# Substitutions in a minibinder against a ferredoxin subunit

The starting design was an 83-residue helical minibinder that rested its second and third helices against a largely loop-built surface. Its target was the non-heme iron oxygenase ferredoxin subunit of a candidate division Zixibacteria bacterium.

Target sequence: MSKFKKVATTADIPNGGMKAFHIGHDRIIVCNIGNKFYALLDECTHDSAPISSGNIQNNEVVCPRHGARFEIQTGEVKAPPALVPLDTYEVKIEDNDIYVKLED

Starting design: MIEELVEEIEELKEEIEEVLEELRELGVLSDKYKNLPDIVGNIMNAVISQLKSEDATPKMLRRYKSRLRIVLGKLRDILEEAQ

Predicted starting complex, target first:
Amino acid sequence: MSKFKKVATTADIPNGGMKAFHIGHDRIIVCNIGNKFYALLDECTHDSAPISSGNIQNNEVVCPRHGARFEIQTGEVKAPPALVPLDTYEVKIEDNDIYVKLED
Amino acid sequence: MIEELVEEIEELKEEIEEVLEELRELGVLSDKYKNLPDIVGNIMNAVISQLKSEDATPKMLRRYKSRLRIVLGKLRDILEEAQ
């Protein structure tokens, strides 16, 4: 209850799409892959570039600045120049509302 | 708390630089890992730039500390593999 914040509805993020949201002091992206929703920090671990201006390919987010790739489901590094996994956030869907867990 | 986190991050930066120098001396940073110093440099520059921001919070600093700990661990794994 107090740890989850509604960021969007499922209709706001089409399949294969992503959108940026602010939650607490973080900017995050919420990705829709096959009508499953995942949330990641909107900051590339290589150079802090916003990932939200990039795109999704093959279940990976692709950072637009240097092409680092991260697996959407886990945040794991899939291509250089990233070395460090991208932070992920717990997502909960209730009805058509997307909630993301706010971390302290 | 913030000052302590900043000090810990600066110590991690020094440790990372030491391991990179050891890898360089062993000749590990040619070929397969030739881009590693530039990649790590960009990570550290981005972290240091955020430390100088007036908007830094303890949560952000803990995230950056964790990020540098992961970098250091990866470099130490490479060093161990090379020995």
């Amino acid at each position: 209850m107090s740890k989850f914040k509604k960021v969007a509805t499922t209709a706001d993020i089409p399949n294969g799409g992503m959108k940026a949201f602010h939650i607490g002091h973080d900017r995050i992206i919420v990705c829709n892959i096959g009508n499953k929703f995942y949330a990641l920090l909107d900051e590339c671990t290589h150079d802090s570039a916003p990932i939200s201006s990039g795109n999704i390919q093959n279940n990976e987010v692709v950072c637009p600045r240097h092409g680092a790739r991260f697996e959407i489901q886990t945040g794991e590094v899939k291509a250089p120049p990233a070395l460090v996994p991208l932070d992920t956030y717990e997502v909960k869907i209730e009805d058509n509302d997307i909630y993301v867990k706010l971390e302290d | 708390m913030i000052e302590e986190l900043v000090e810990e991050i600066e110590e991690l930066k020094e440790e990372i630089e030491e391991v990179l120098e050891e890898l360089r001396e062993l000749g590990v940073l040619s070929d397969k890992y030739k881009n590693l110093p530039d990649i790590v440099g960009n990570i550290m520059n981005a972290v240091i730039s955020q430390l100088k921001s007036e908007d830094a919070t303890p949560k952000m600093l803990r995230r950056y500390k964790s990020r540098l700990r992961i970098v250091l661990g990866k470099l130490r794994d490479i060093l161990e593999e090379a020995q």

Helix 2 lay along target His46, Asp47, Pro81 and Leu83. Helix 3 formed salt bridges with target Asp26, Glu43 and Asp87 and packed against Val84 and Leu83. Every structure and binding outcome here came from computation rather than experiment. Each mutant was built from, and compared with, the best design so far, termed the reference.

## L36R+T57V+R67L

Binder Leu36 grazed target Leu83, Thr57 rested on His25, and Arg67 paired with Glu43 while packing against Thr45 and Val84. In this binder, L36R+T57V+R67L sharply reduced predicted binding. No reliable pose emerged. Leucine cannot form the Glu43 salt bridge, but any of the substitutions could have contributed.

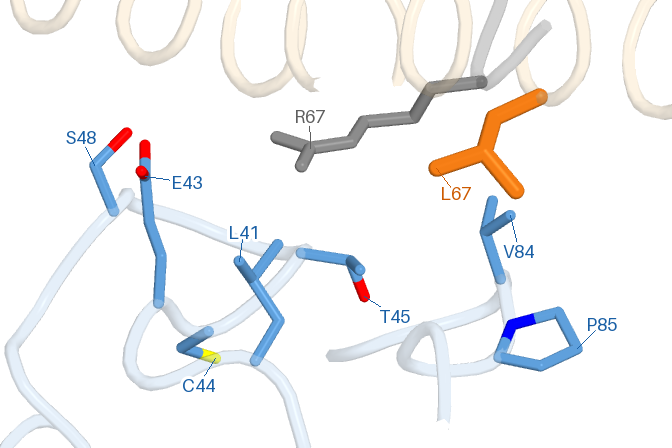
R67L near target Glu43, Thr45 and Val84, with the old side chain gray, the new one orange and target residues blue. Each close-up shows one of several predicted models, with close polar atoms joined by dashes; the text counts only contacts that most of the models share.

## I39L+K59Y+R63H

Binder Ile39 packed against target Pro81 and Leu83. Lys59 paired with Asp26 and hydrogen-bonded to the Glu103 backbone, while Arg63 bridged Asp26 and Asp87. Relative to the reference, I39L+K59Y+R63H greatly weakened modelled binding. The mutant could not be placed confidently, perhaps because an acidic patch had lost two cationic partners.

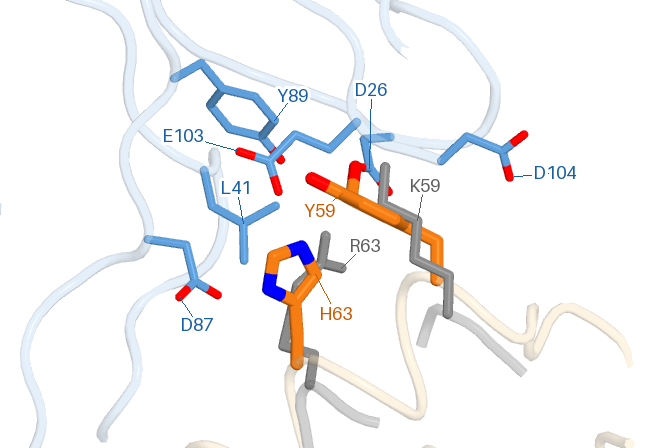
R63H and K59Y near target Asp26, Asp87 and Glu103.

## I39Q+N42Q+K59Y

Binder Ile39 and Lys59 changed here alongside Asn42, which hydrogen-bonded to target His46. Weaker binding was computed for I39Q+N42Q+K59Y. Gln42 kept that bond, and Gln39 added one to the Pro81 backbone. Tyr59 packed on target His25 and hydrogen-bonded to Asp26, but the salt bridge and Glu103 bond disappeared, as did binder Thr57's contact with His25. The new hydrogen bonds apparently did not offset these losses.

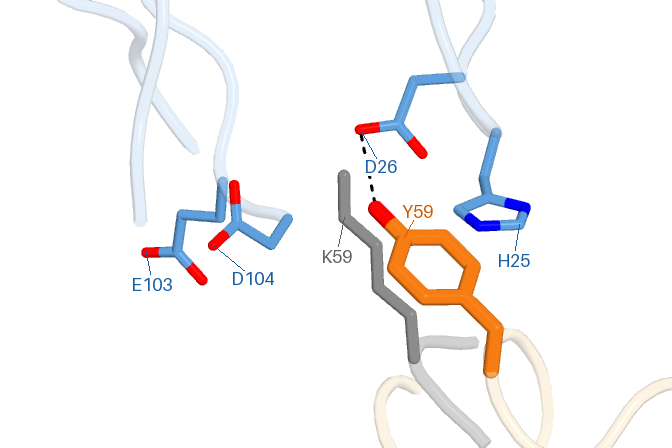
K59Y among target His25, Asp26, Glu103 and Asp104.

## R67W

Binder Arg67, the partner of target Glu43, was next replaced alone. The predicted effect of R67W on affinity was strongly detrimental. Tryptophan packed against Glu43, Thr45 and Val84 but formed no salt bridge, suggesting that bulk could not stand in for charge.

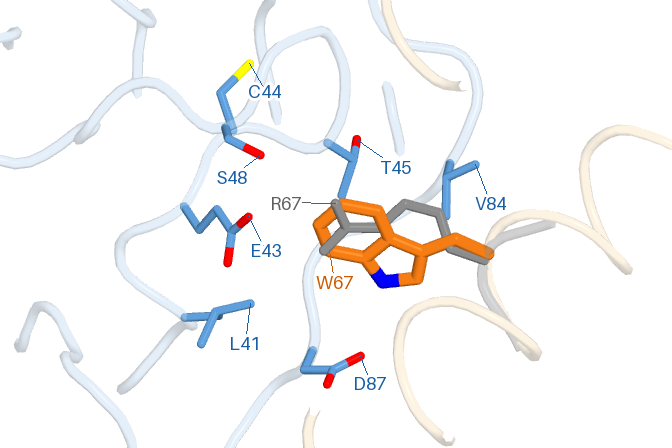
R67W beside target Glu43, Thr45 and Val84.

## R62Q

Binder Arg62 only brushed target Asp104. Engineered into the reference, R62Q essentially preserved predicted binding. Glutamine made no persistent contact, so the original one had probably contributed little.

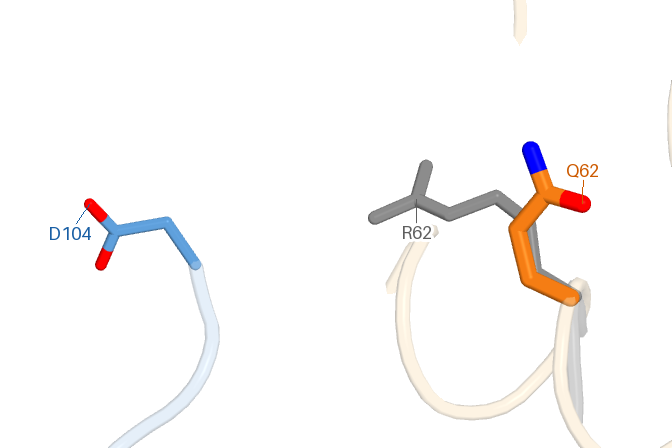
R62Q near target Asp104.

## R62G

Glycine removed the side chain of binder Arg62, which skirted target Asp104, altogether. In this binder, R62G did not appreciably alter modelled binding. Gly62 had no lasting target contact, and even glycine's low helix propensity seemed tolerated. Neither position 62 substitution was retained.

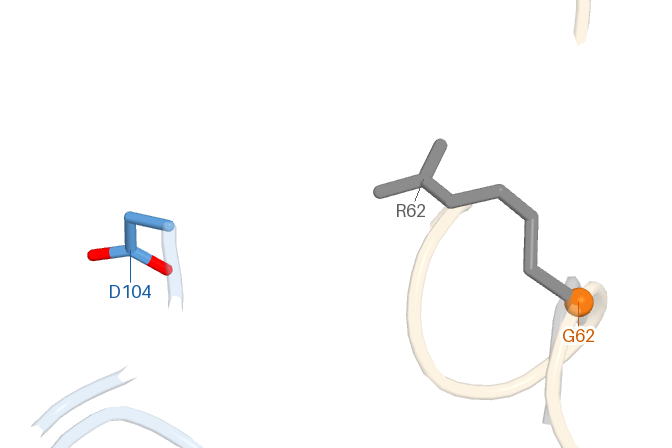
R62G near target Asp104.

## N42T

Binder Asn42 both packed against and hydrogen-bonded to target His46. Relative to the reference, N42T improved predicted binding, and this mutant became the new reference. Threonine gave up the hydrogen bond but packed against both His46 and Asp47. Its compact, branched side chain may have fitted this loop more closely.

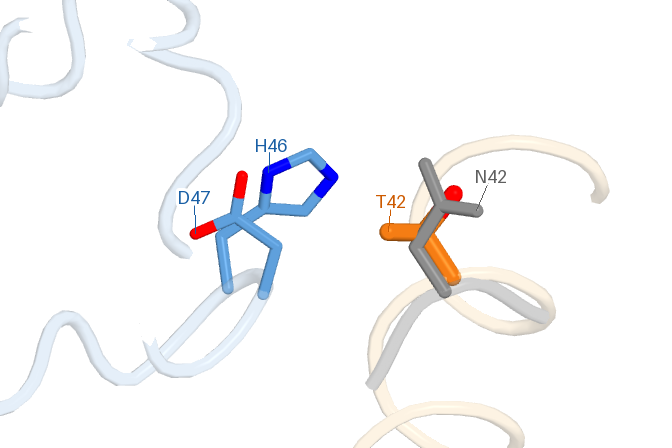
N42T against target His46 and Asp47.

## R67W with Thr42 present

Binder Arg67, still paired with target Glu43, was replaced in the new background. Weaker binding was computed for R67W. Tryptophan again packed without a salt bridge, and binder Ile43 lost its packing against target His46 and Leu83. The large ring may therefore also have disturbed the seating of helix 2.

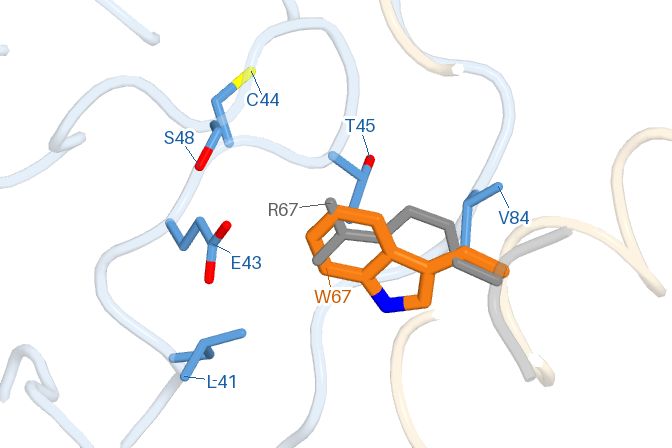
R67W near target Glu43, Thr45 and Val84.

## L36Y+I43E+K59Y

Binder Leu36 lay at the edge of target Leu83, Ile43 packed against His46 and Leu83, and Lys59 engaged Asp26 and Glu103. The expected effect of L36Y+I43E+K59Y on affinity was severely detrimental. Tyr36 gained packing on Leu83, while Tyr59 again traded its salt bridge for a hydrogen bond. The binder's new Glu43 made a backbone hydrogen bond with His46 but lost isoleucine's packing. A carboxylate probably suited this nonpolar spot poorly, although its share of the loss was not isolated.

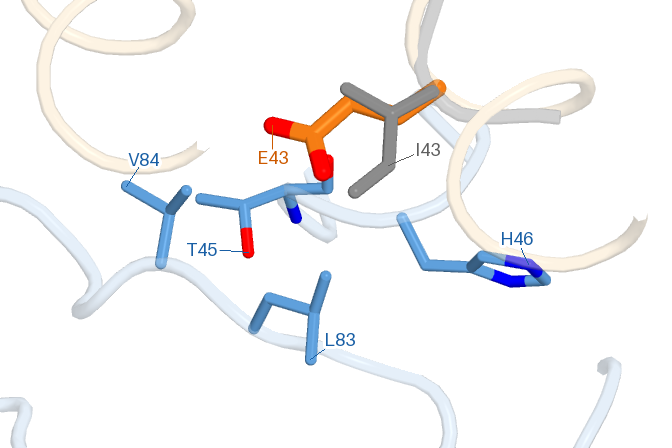
I43E near target His46, Leu83 and Val84.

## T57H

Binder Thr57, in a loop, had no stable target contact in this reference. Introducing T57H left predicted binding about the same, and it was not kept. Histidine packed against target His25, apparently too peripheral a contact to matter.

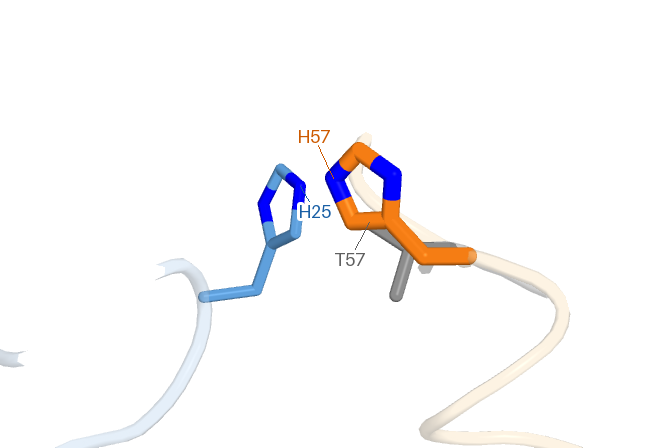
T57H beside target His25.

## M1S+L12V+D77K

Binder Met1 at the amino terminus, Leu12 in helix 1 and Asp77 in helix 3 all lacked steady target contacts. In this binder, M1S+L12V+D77K boosted predicted binding, and all three substitutions were carried into the reference. The new residues also stayed clear of the target, so contacts did not explain the gain. Altered helix packing or a more positive net charge were possible causes, but no substitution was tested alone.

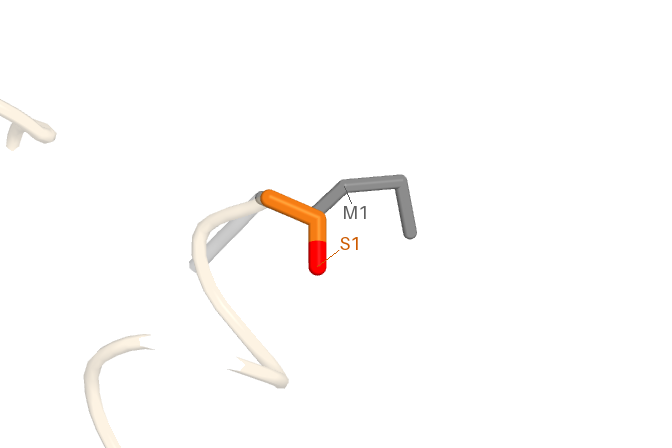
M1S, with no target residue close enough to be drawn.

## A46S

Binder Ala46 packed against target Asp47. Relative to the reference, A46S did essentially nothing to modelled binding and was not adopted. Serine kept the packing and added a hydrogen bond to target Ser48, whose benefit may have been cancelled by the cost of stripping water from the hydroxyl.

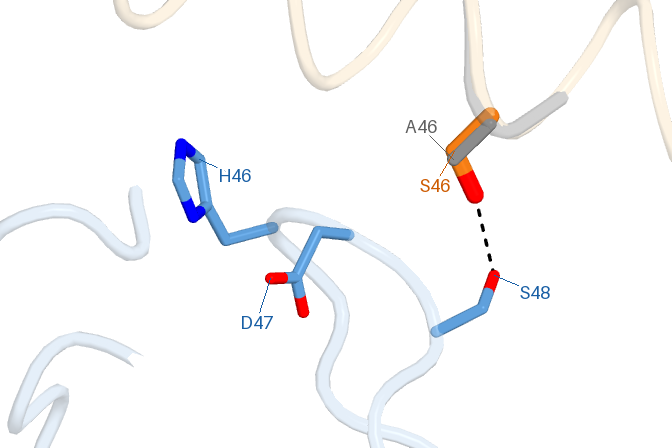
A46S near target His46, Asp47 and Ser48.

## V40I+R63I+K74R

Binder Val40 skimmed target Leu83 and Lys74 packed against it, while Arg63 bridged Asp26 and Asp87 and lay on Leu41. Much weaker binding was computed for V40I+R63I+K74R. Ile40 and Arg74 made only glancing contact with Leu83, and Ile63 merely packed against Asp87. Binder Lys59 lost its bond to the Glu103 backbone, although Arg62 gained one to that of Asp104. Losing both of Arg63's salt bridges was the likeliest cause, though not an isolated one.

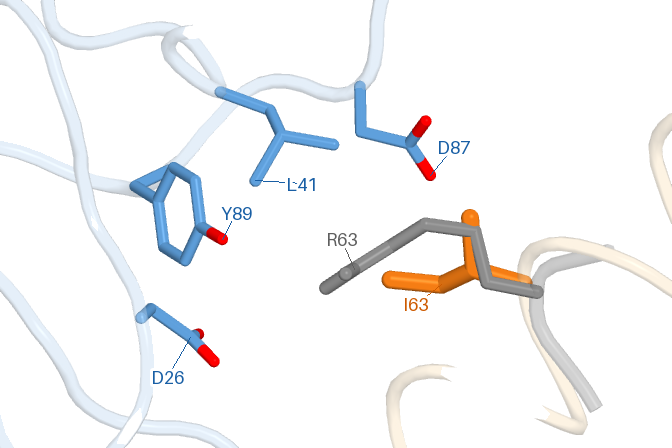
R63I among target Asp26, Leu41, Asp87 and Tyr89.

## Y64K

Binder Tyr64 hydrogen-bonded to target Glu43 in this reference. The predicted effect of Y64K on affinity was detrimental. Lysine formed a salt bridge with Glu43, and binder Gln50 gained a hydrogen bond to target Ser48, so the contacts alone did not explain the decline. With binder Arg67 already serving Glu43, a second, flexible cation may have offered less than the rigid ring.

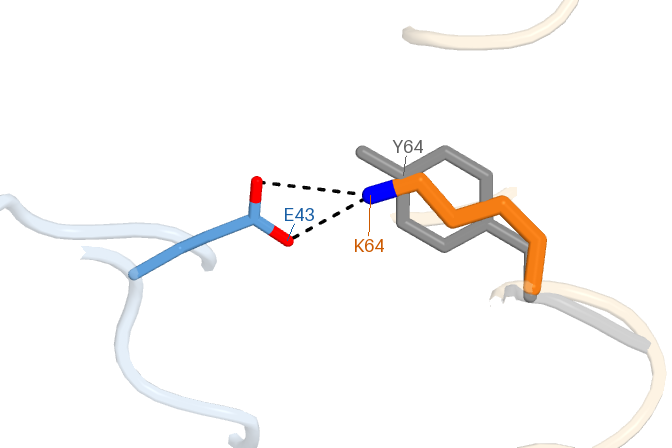
Y64K beside target Glu43.

## V71Q

Binder Val71 made only marginal contact with target Val84. Engineered into the reference, V71Q greatly loosened predicted binding, and no dependable pose was obtained. So light a contact hardly accounted for this. A longer, polar side chain may have disrupted the nonpolar edge of the interface or the binder's own packing.

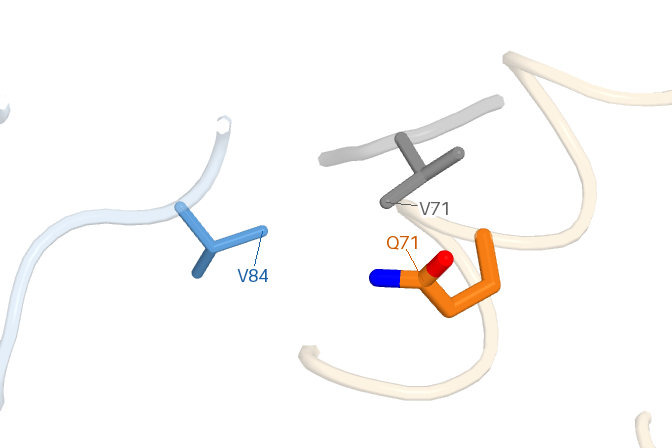
V71Q near target Val84.

## I39M+K59M+R63F

Binder Ile39 covered target Pro81 and Leu83, while Lys59 and Arg63 shared Asp26, and Arg63 also paired with Asp87. In this binder, I39M+K59M+R63F sharply reduced modelled binding and left the pose uncertain. As with I39L+K59Y+R63H, removing both cations was a plausible cause, although the change at position 39 could not be excluded.

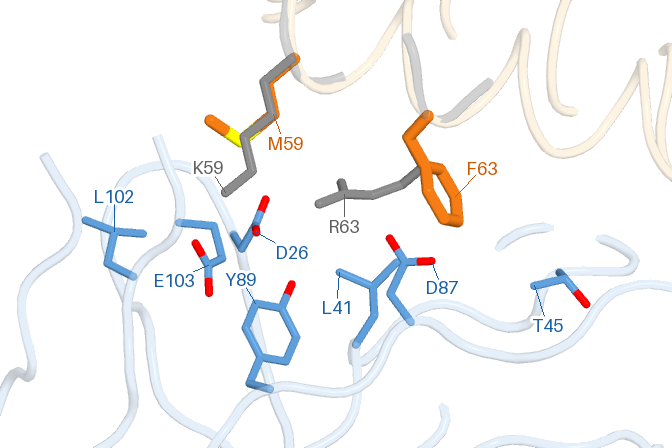
R63F and K59M, laid onto the earlier design's pose, near target Asp26, Asp87 and Glu103.

## The resulting design and the target's preferences

The best design carried M1S+L12V+N42T+D77K. Its interface was modelled with confidence, and its predicted binding far exceeded that of the starting design.

Final design: SIEELVEEIEEVKEEIEEVLEELRELGVLSDKYKNLPDIVGTIMNAVISQLKSEDATPKMLRRYKSRLRIVLGKLRKILEEAQ

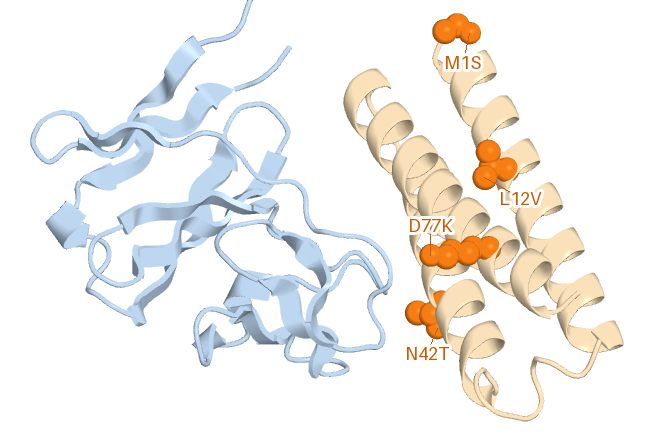
The final complex, with the target pale blue, the binder pale orange and side chains that differ from the start as orange spheres.

The predictions favored a binder with cations facing the target's acidic residues: Arg67 for Glu43, Arg63 for Asp26 and Asp87, and Lys59 for Asp26 and the Glu103 backbone. Every mutant lacking one of them fared worse, although only Arg67 was tested alone. Nearby, binder Tyr64 was preferred to an additional lysine.

Against target Pro81, Leu83 and Val84, the favored design kept nonpolar Ile39, Ile43, Ile70 and Val71, with Lys74 also packing on Leu83. Along the target's His46–Asp47 loop, small side chains sufficed, with threonine preferred to asparagine at binder position 42 and alanine or serine acceptable at 46. Binder positions 57 and 62 tolerated the changes tried. The predictions argued against exchanging salt bridges for aromatic or aliphatic bulk, against glutamine at binder position 71 and, less directly, against an acid at binder position 43. An added hydrogen bond or salt bridge did not by itself signal a better design.